# A minibinder against a molybdopterin dinucleotide-binding domain

A tryptophan on a surface helix is the most distinctive residue of this site, which belongs to a bacterial molybdopterin dinucleotide-binding domain-containing protein. Beside it lie a leucine, aromatic side chains and several lysines and arginines. An 89-residue minibinder faced this surface with a sheet and two helices.

Target sequence: MNPLGGEKSSPIPIVIITYKDLFLWAARYKSVSDVDYERRAAQISLSADDLKSLGIDDSAQVRLANEFGSIVVQAKLDPRCPKGFGFMPRSRLTNRLTNYDPTRAKNPNFKRIEVTVEPVS

Starting binder: GSVEYEFRVSDDFYARARVENGYLNIEVREDGRTRSVSIPVSEFGFDLESDYDEEFWNDIIGFILQGFDEDATEEDIQEALENVRIILR

Backbone model:
């Protein structure tokens, strides 16, 4: 039978620092397929310490979640990223982890987003 | 001279970065409006003059611009600068 029941790591808290990705930002002015947009947007940079705590390599999928929602993205190692933080481009995906409201004339820029992170696979 | 970098999509959508006289100057054109920001290089604690590639410049511009919305408060600007320091060191 499956021996793995107690082996999984707990979700870890991460503060996502967002940035404006110039390619995603420029997508307003040129045709970009939904696949290409999501591939670029659906990544989170994490520290080596946090990848180790999660028991994953870079390129593994992780679930990011908070009270507003959850998304699945690909983790990657970034040597510049401190433990407890993650870097992500601001996008339609990160909006799902916030109280973003598209009917509002102005939304906050959501420079930092608090989430828990856990492996998907 | 000075270090210059430009990301240009059109005459109505571009970002320029220039390091000159100890300042990082960023000019952005979007939606019929041009805005700029000037930040002392000393606030970053590193040398911006030579070996950085296009991807590095895109990252710097992207973190700075995240904090410089039209209605940004002084607190928003300081938070963005702190975030830039984290990504750069």

All structures and outcomes described here were predicted by computation, and none was measured. Each step made one mutation in the binder and was compared with the running best, initially the starting design.

## Contacts with Lys20 and Lys111

R35N replaced a strand arginine that lay near the like-charged Lys20 of the target. The variant underperformed in silico and was set aside. It could not be placed reliably on the target, so why removing an apparent repulsion hurt remained unclear.

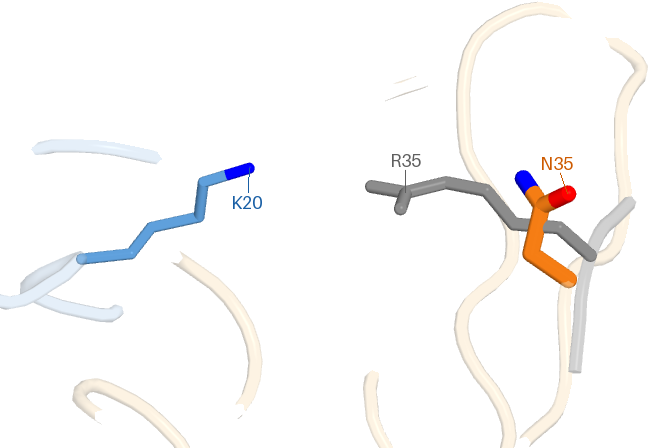
R35N near target Lys20, with the old side chain in gray, the new in orange and the target in blue. Here and below, any dashes link polar atoms that lie close in one sampled model; a bond that most other predictions lack is treated as absent in the text.

D76E lengthened an aspartate in the binder's second helix that formed a salt bridge with target Lys111. Predicted binding was about the same, and the mutation was not kept. Glu76 only grazed the lysine, suggesting that the bridge contributed little.

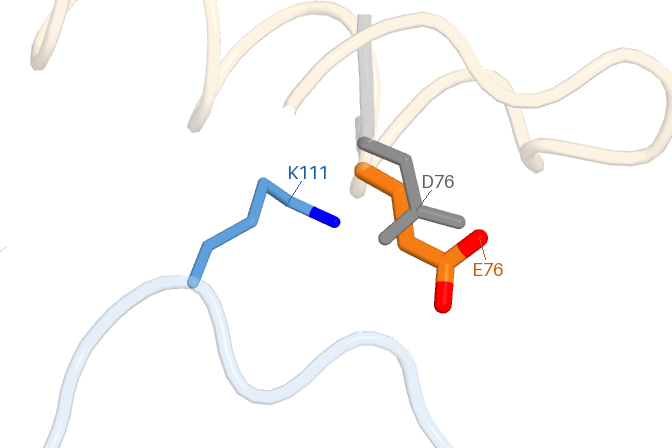
D76E beside target Lys111.

D76P put proline in place of the same salt-bridging aspartate. This variant was predicted to bind worse and was dropped. No dependable binding mode emerged. Since glutamate had been tolerated, proline's disturbance of the helix was a likelier cause than the missing bridge.

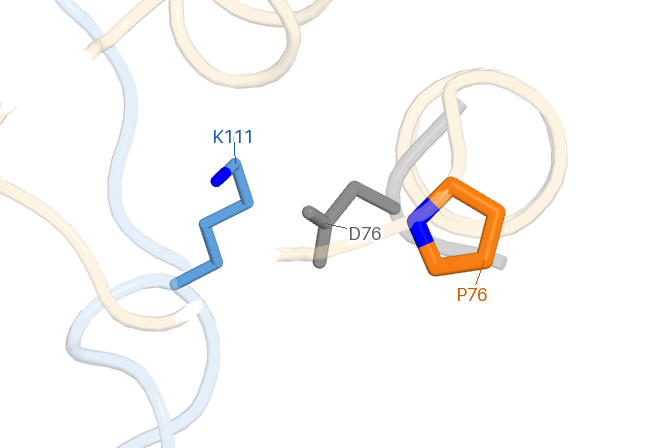
D76P beside target Lys111.

## Around Trp25 and the binder's loops

L65V shortened a leucine in the binder's first helix that rested against target Trp25. The prediction hardly moved, and leucine stayed. Val65 still met Trp25 and also touched target Lys20, so either aliphatic side chain seemed adequate.

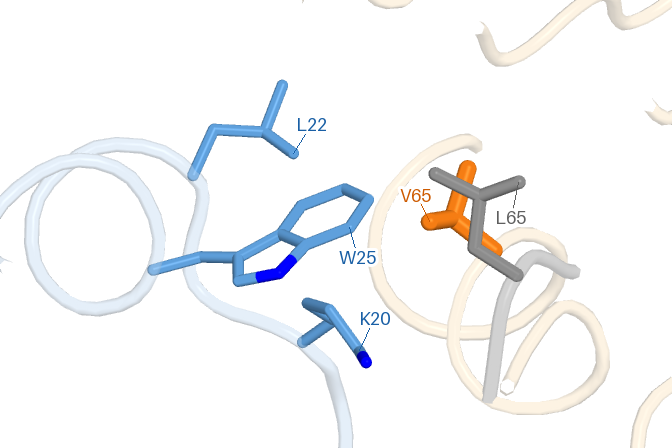
L65V among target Lys20, Leu22 and Trp25.

E70L exchanged a loop glutamate that had no lasting contact with the target. The modelled interaction was essentially unchanged, and the mutation was left out. Leucine found no partner either, consistent with a position outside the interface.

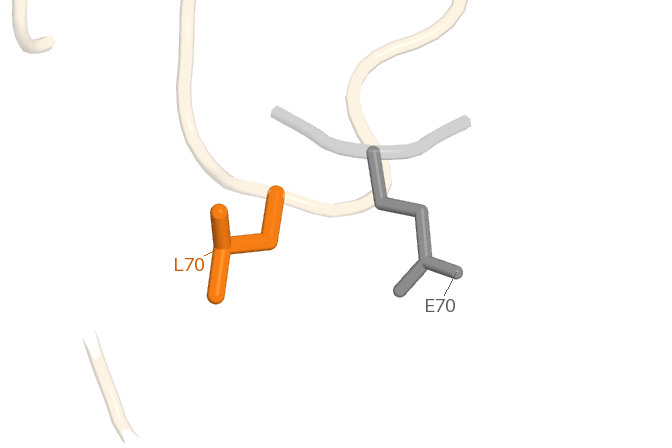
E70L, with no target residue close enough to draw.

D12E extended another loop residue that lacked a steady partner on the target. The variant came out ahead in the prediction and became the running best. Glu12 made no steady contact in this model either, leaving the gain unexplained.

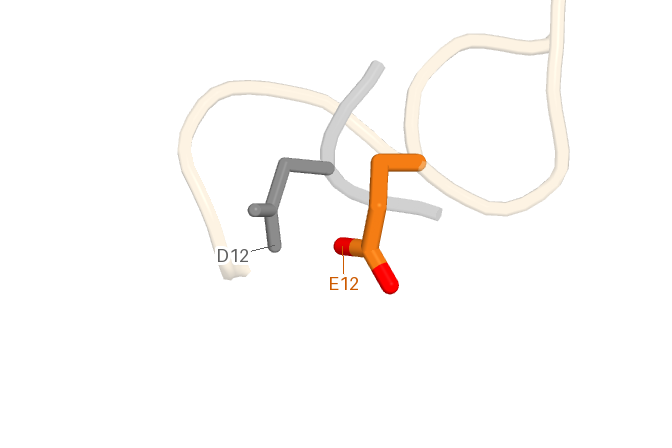
D12E, with no target residue close enough to draw.

E30D shortened a strand glutamate that hydrogen-bonded to target Trp25, lay against Trp25 and Tyr29, and formed a salt bridge with Arg28. The mutation was predicted to improve binding and was carried forward. Asp30 gave up the bridge but hydrogen-bonded to both Trp25 and Tyr29, while the backbone of binder Asp31 also bonded to Tyr29. The shorter side chain probably positioned its carboxylate better for the polar groups of the two rings.

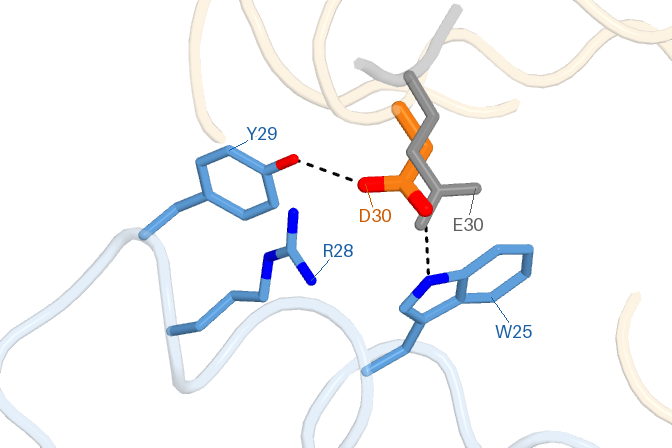
E30D with target Trp25, Arg28 and Tyr29.

## The patch from Lys20 to Trp25

A15Q enlarged a strand alanine that touched target Leu22. The variant fell far behind in the prediction and was discarded. Its position on the target was uncertain, plausibly because a long polar side chain did not fit where a methyl group had sat.

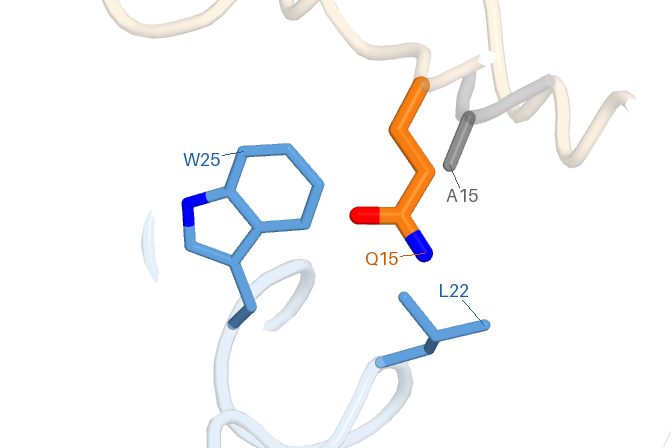
A15Q near target Leu22 and Trp25.

N58I made a first-helix asparagine, also in contact with target Leu22, hydrophobic. The modelled interaction got weaker, so asparagine remained. Ile58 reached both Leu22 and Phe23, but binder Gln66 lost its hydrogen bonds to target Asn109. The added packing may have shifted the helix at the expense of polar contacts farther along.

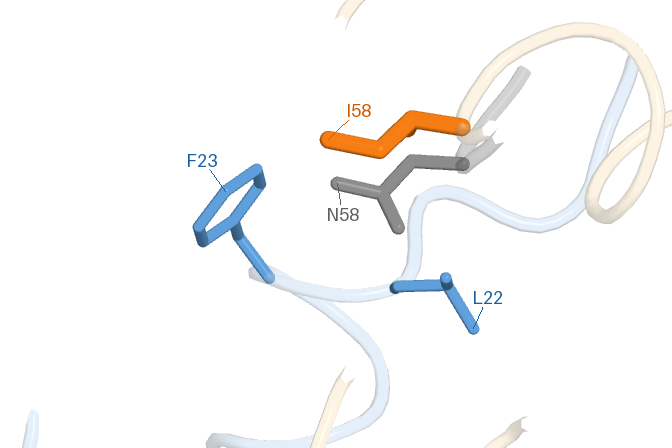
N58I against target Leu22 and Phe23.

G62D added a side chain to a first-helix glycine that shared a backbone-to-backbone hydrogen bond with target Lys20. The variant was predicted to bind far worse and was rejected. It had no well-defined placement. Backbones that approach so closely probably leave no room for aspartate.

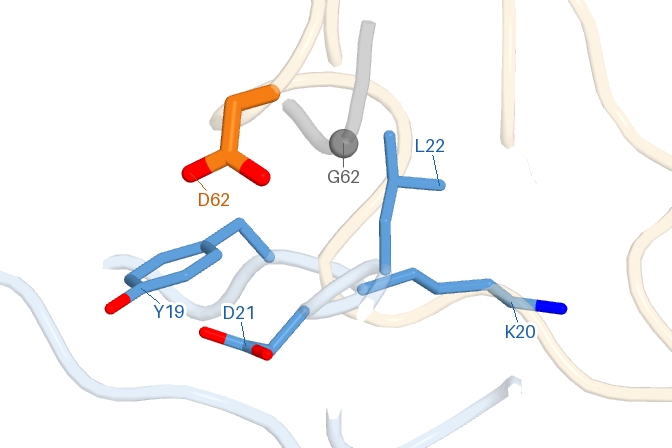
G62D laid onto the earlier design's pose, with target Tyr19, Lys20, Asp21 and Leu22.

A15Y placed an aromatic ring at the alanine facing target Leu22. It underperformed in silico by a wide margin, and alanine was retained. Tyr15 held no steady target contact, and binder Phe7, Val9 and Glu12 lost touch with target Phe23, Lys30 and Tyr29, respectively. Together with the glutamine result, this pointed to size as the problem.

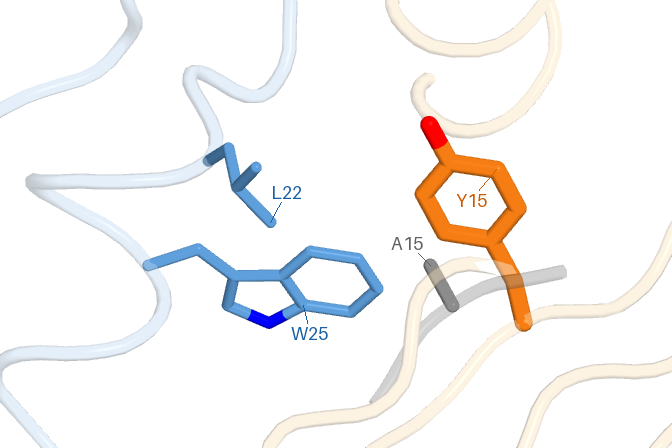
A15Y near target Leu22 and Trp25.

I61Y replaced a first-helix isoleucine that leaned on target Leu22. The mutation was predicted to impair binding severely and was not adopted. The complex could not be modelled with confidence, perhaps because the larger, partly polar ring crowded a snug hydrophobic contact.

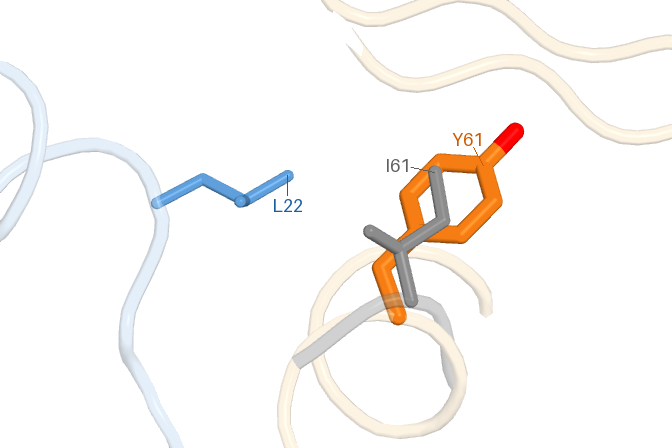
I61Y beside target Leu22.

I61V instead trimmed that Leu22-facing isoleucine by one carbon. The variant came out behind in the prediction, though less so than tyrosine, and was also dropped. Val61 still touched Leu22, but binder Val9 lost contact with target Ala26. The space seemed to suit isoleucine, with valine underfilling it and tyrosine overfilling it.

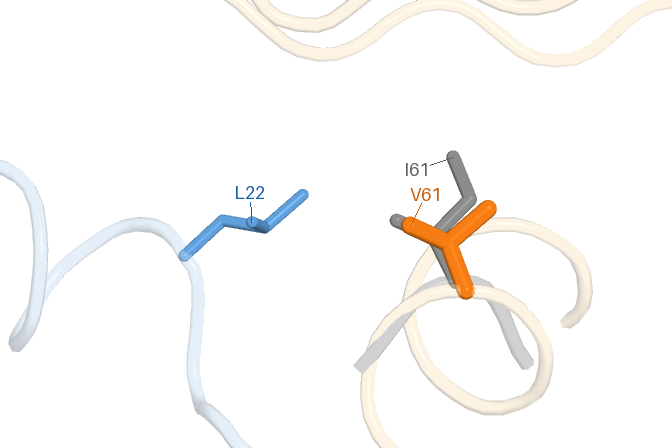
I61V beside target Leu22.

V28M lengthened a strand valine that sat against target Trp25. The modelled interaction became much weaker, and valine stayed. Met28 made no persistent target contact, while binder Val9 and Ile86 parted from target Ala26 and Phe87, respectively. A compact, branched side chain probably supported the indole better than a long, flexible one.

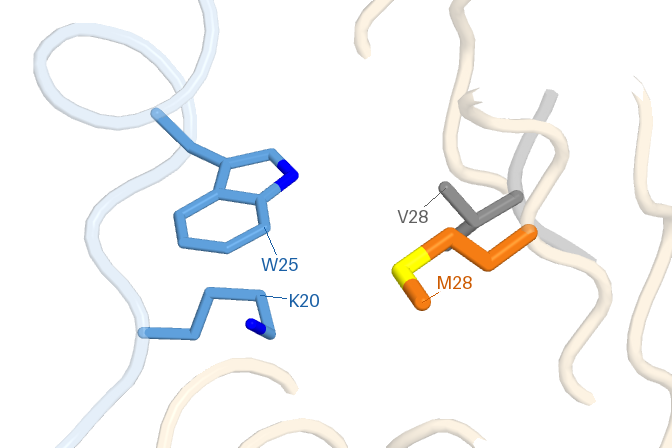
V28M near target Lys20 and Trp25.

## The target's strands and the flanks of its helix

D59R reversed the charge of a first-helix aspartate that formed a salt bridge with target Arg80. The variant outperformed the running best in silico and replaced it. Arg59 lay against target Tyr19 and Phe87, hydrogen-bonded to Ser45 and formed a salt bridge with Asp78, despite the like charge of nearby Lys76. Binder Tyr52, Glu55 and Asn58 gained contacts with target Arg80, Arg40 and Asp21, respectively, although some contacts elsewhere lapsed. Arginine's length apparently let it cover aromatic surface and still reach polar partners.

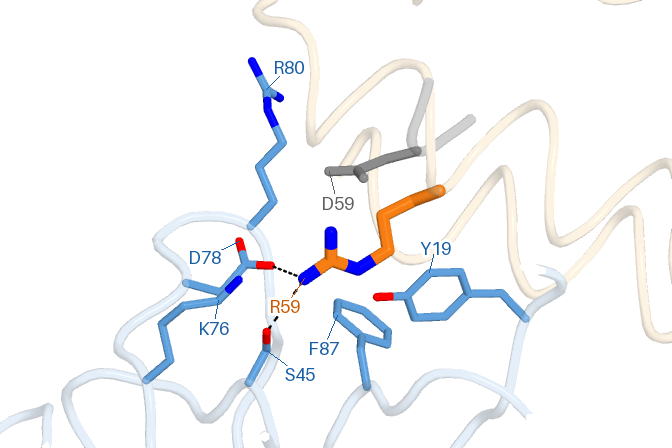
D59R among target Tyr19, Ser45, Lys76, Asp78, Arg80 and Phe87.

D31I replaced the loop aspartate whose backbone hydrogen-bonded to target Tyr29. Predicted binding was far worse, and the mutation was discarded. Ile31 touched Tyr29 without that bond, and binder Arg59 lost its bond to target Ser45. Aspartate readily adopts turn conformations that isoleucine resists, so the loop may have changed shape.

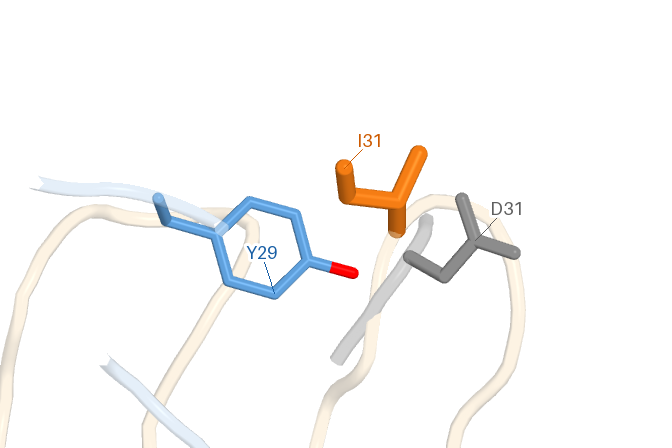
D31I beside target Tyr29.

F7M removed a strand phenylalanine that spanned target Leu22, Phe23 and Ala26. The variant came out roughly level in the prediction and was not carried forward. Met7 contacted only Leu22, suggesting that the ring's wider reach was dispensable.

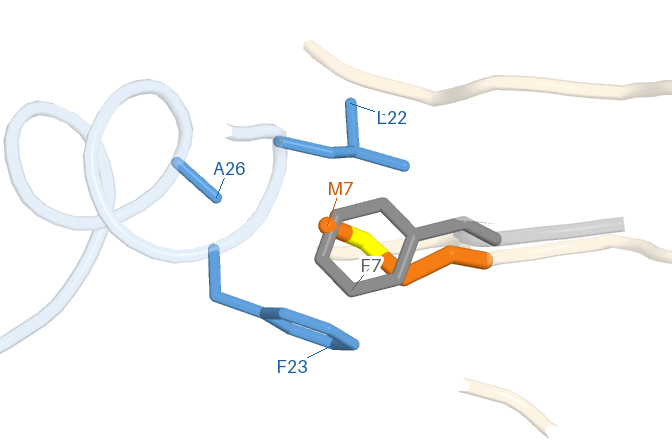
F7M with target Leu22, Phe23 and Ala26.

Q66N shortened a first-helix glutamine that hydrogen-bonded to target Thr18 and touched Tyr19, Phe110 and Lys111. Predicted binding showed no clear change, so glutamine remained. Asn66 kept the Thr18 and Tyr19 contacts and bonded to Arg90 and Asn109, but no longer reached Phe110 or Lys111. Binder Arg59 also lost its bond to target Ser45. The gains and losses appeared to cancel.

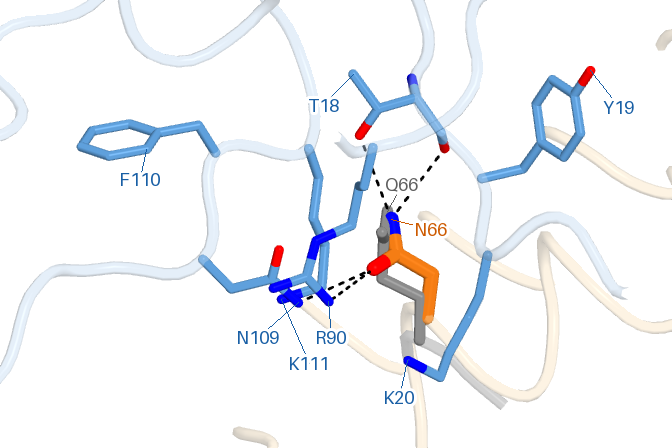
Q66N among target Thr18, Tyr19, Arg90, Asn109, Phe110 and Lys111.

## The assembled interface

The best design overall combined D12E, E30D and D59R. It was predicted to bind far better than the starting design, and its interface was modelled with confidence.

Final binder: GSVEYEFRVSDEFYARARVENGYLNIEVRDDGRTRSVSIPVSEFGFDLESDYDEEFWNRIIGFILQGFDEDATEEDIQEALENVRIILR

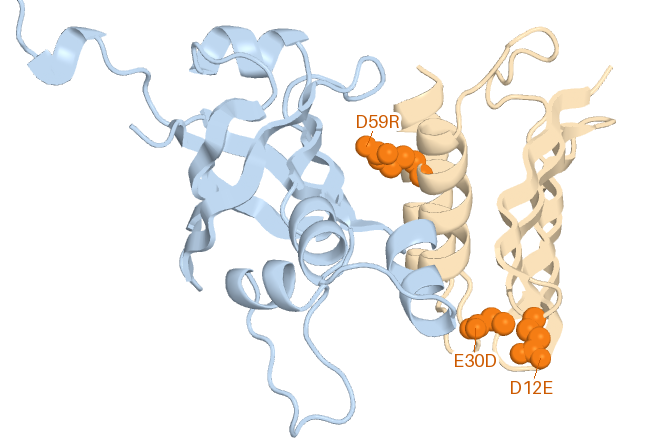
The final complex, with the target in pale blue, the binder in pale orange and the mutated side chains as orange spheres.

## What the target asks of a binder

The predictions favored a close fit around target Leu22 and Trp25: a small alanine at binder position 15, a compact valine at 28 and isoleucine at 61. Glycine at 62 let the binder's helix meet the backbone of target Lys20. Binder Phe13, Phe63, Ile86 and Ile87 supplied further packing, but were never varied.

Around this core, the predictions favored polar residues matched to their partners in reach: aspartate at binder position 30 for target Trp25 and Tyr29, and arginine at 59 for target Tyr19, Phe87, Ser45 and Asp78. Glutamate at 12 and arginine at 35 were preferred for reasons the contacts did not reveal. Binder positions 7, 65, 66 and 70 tolerated the substitutions tried, and 76 accepted glutamate.

The changes to avoid, by these predictions, were extra bulk at binder positions 15, 28, 61 and 62, a shorter side chain at 61, proline at 76, and isoleucine in place of Asp31 or Asn58.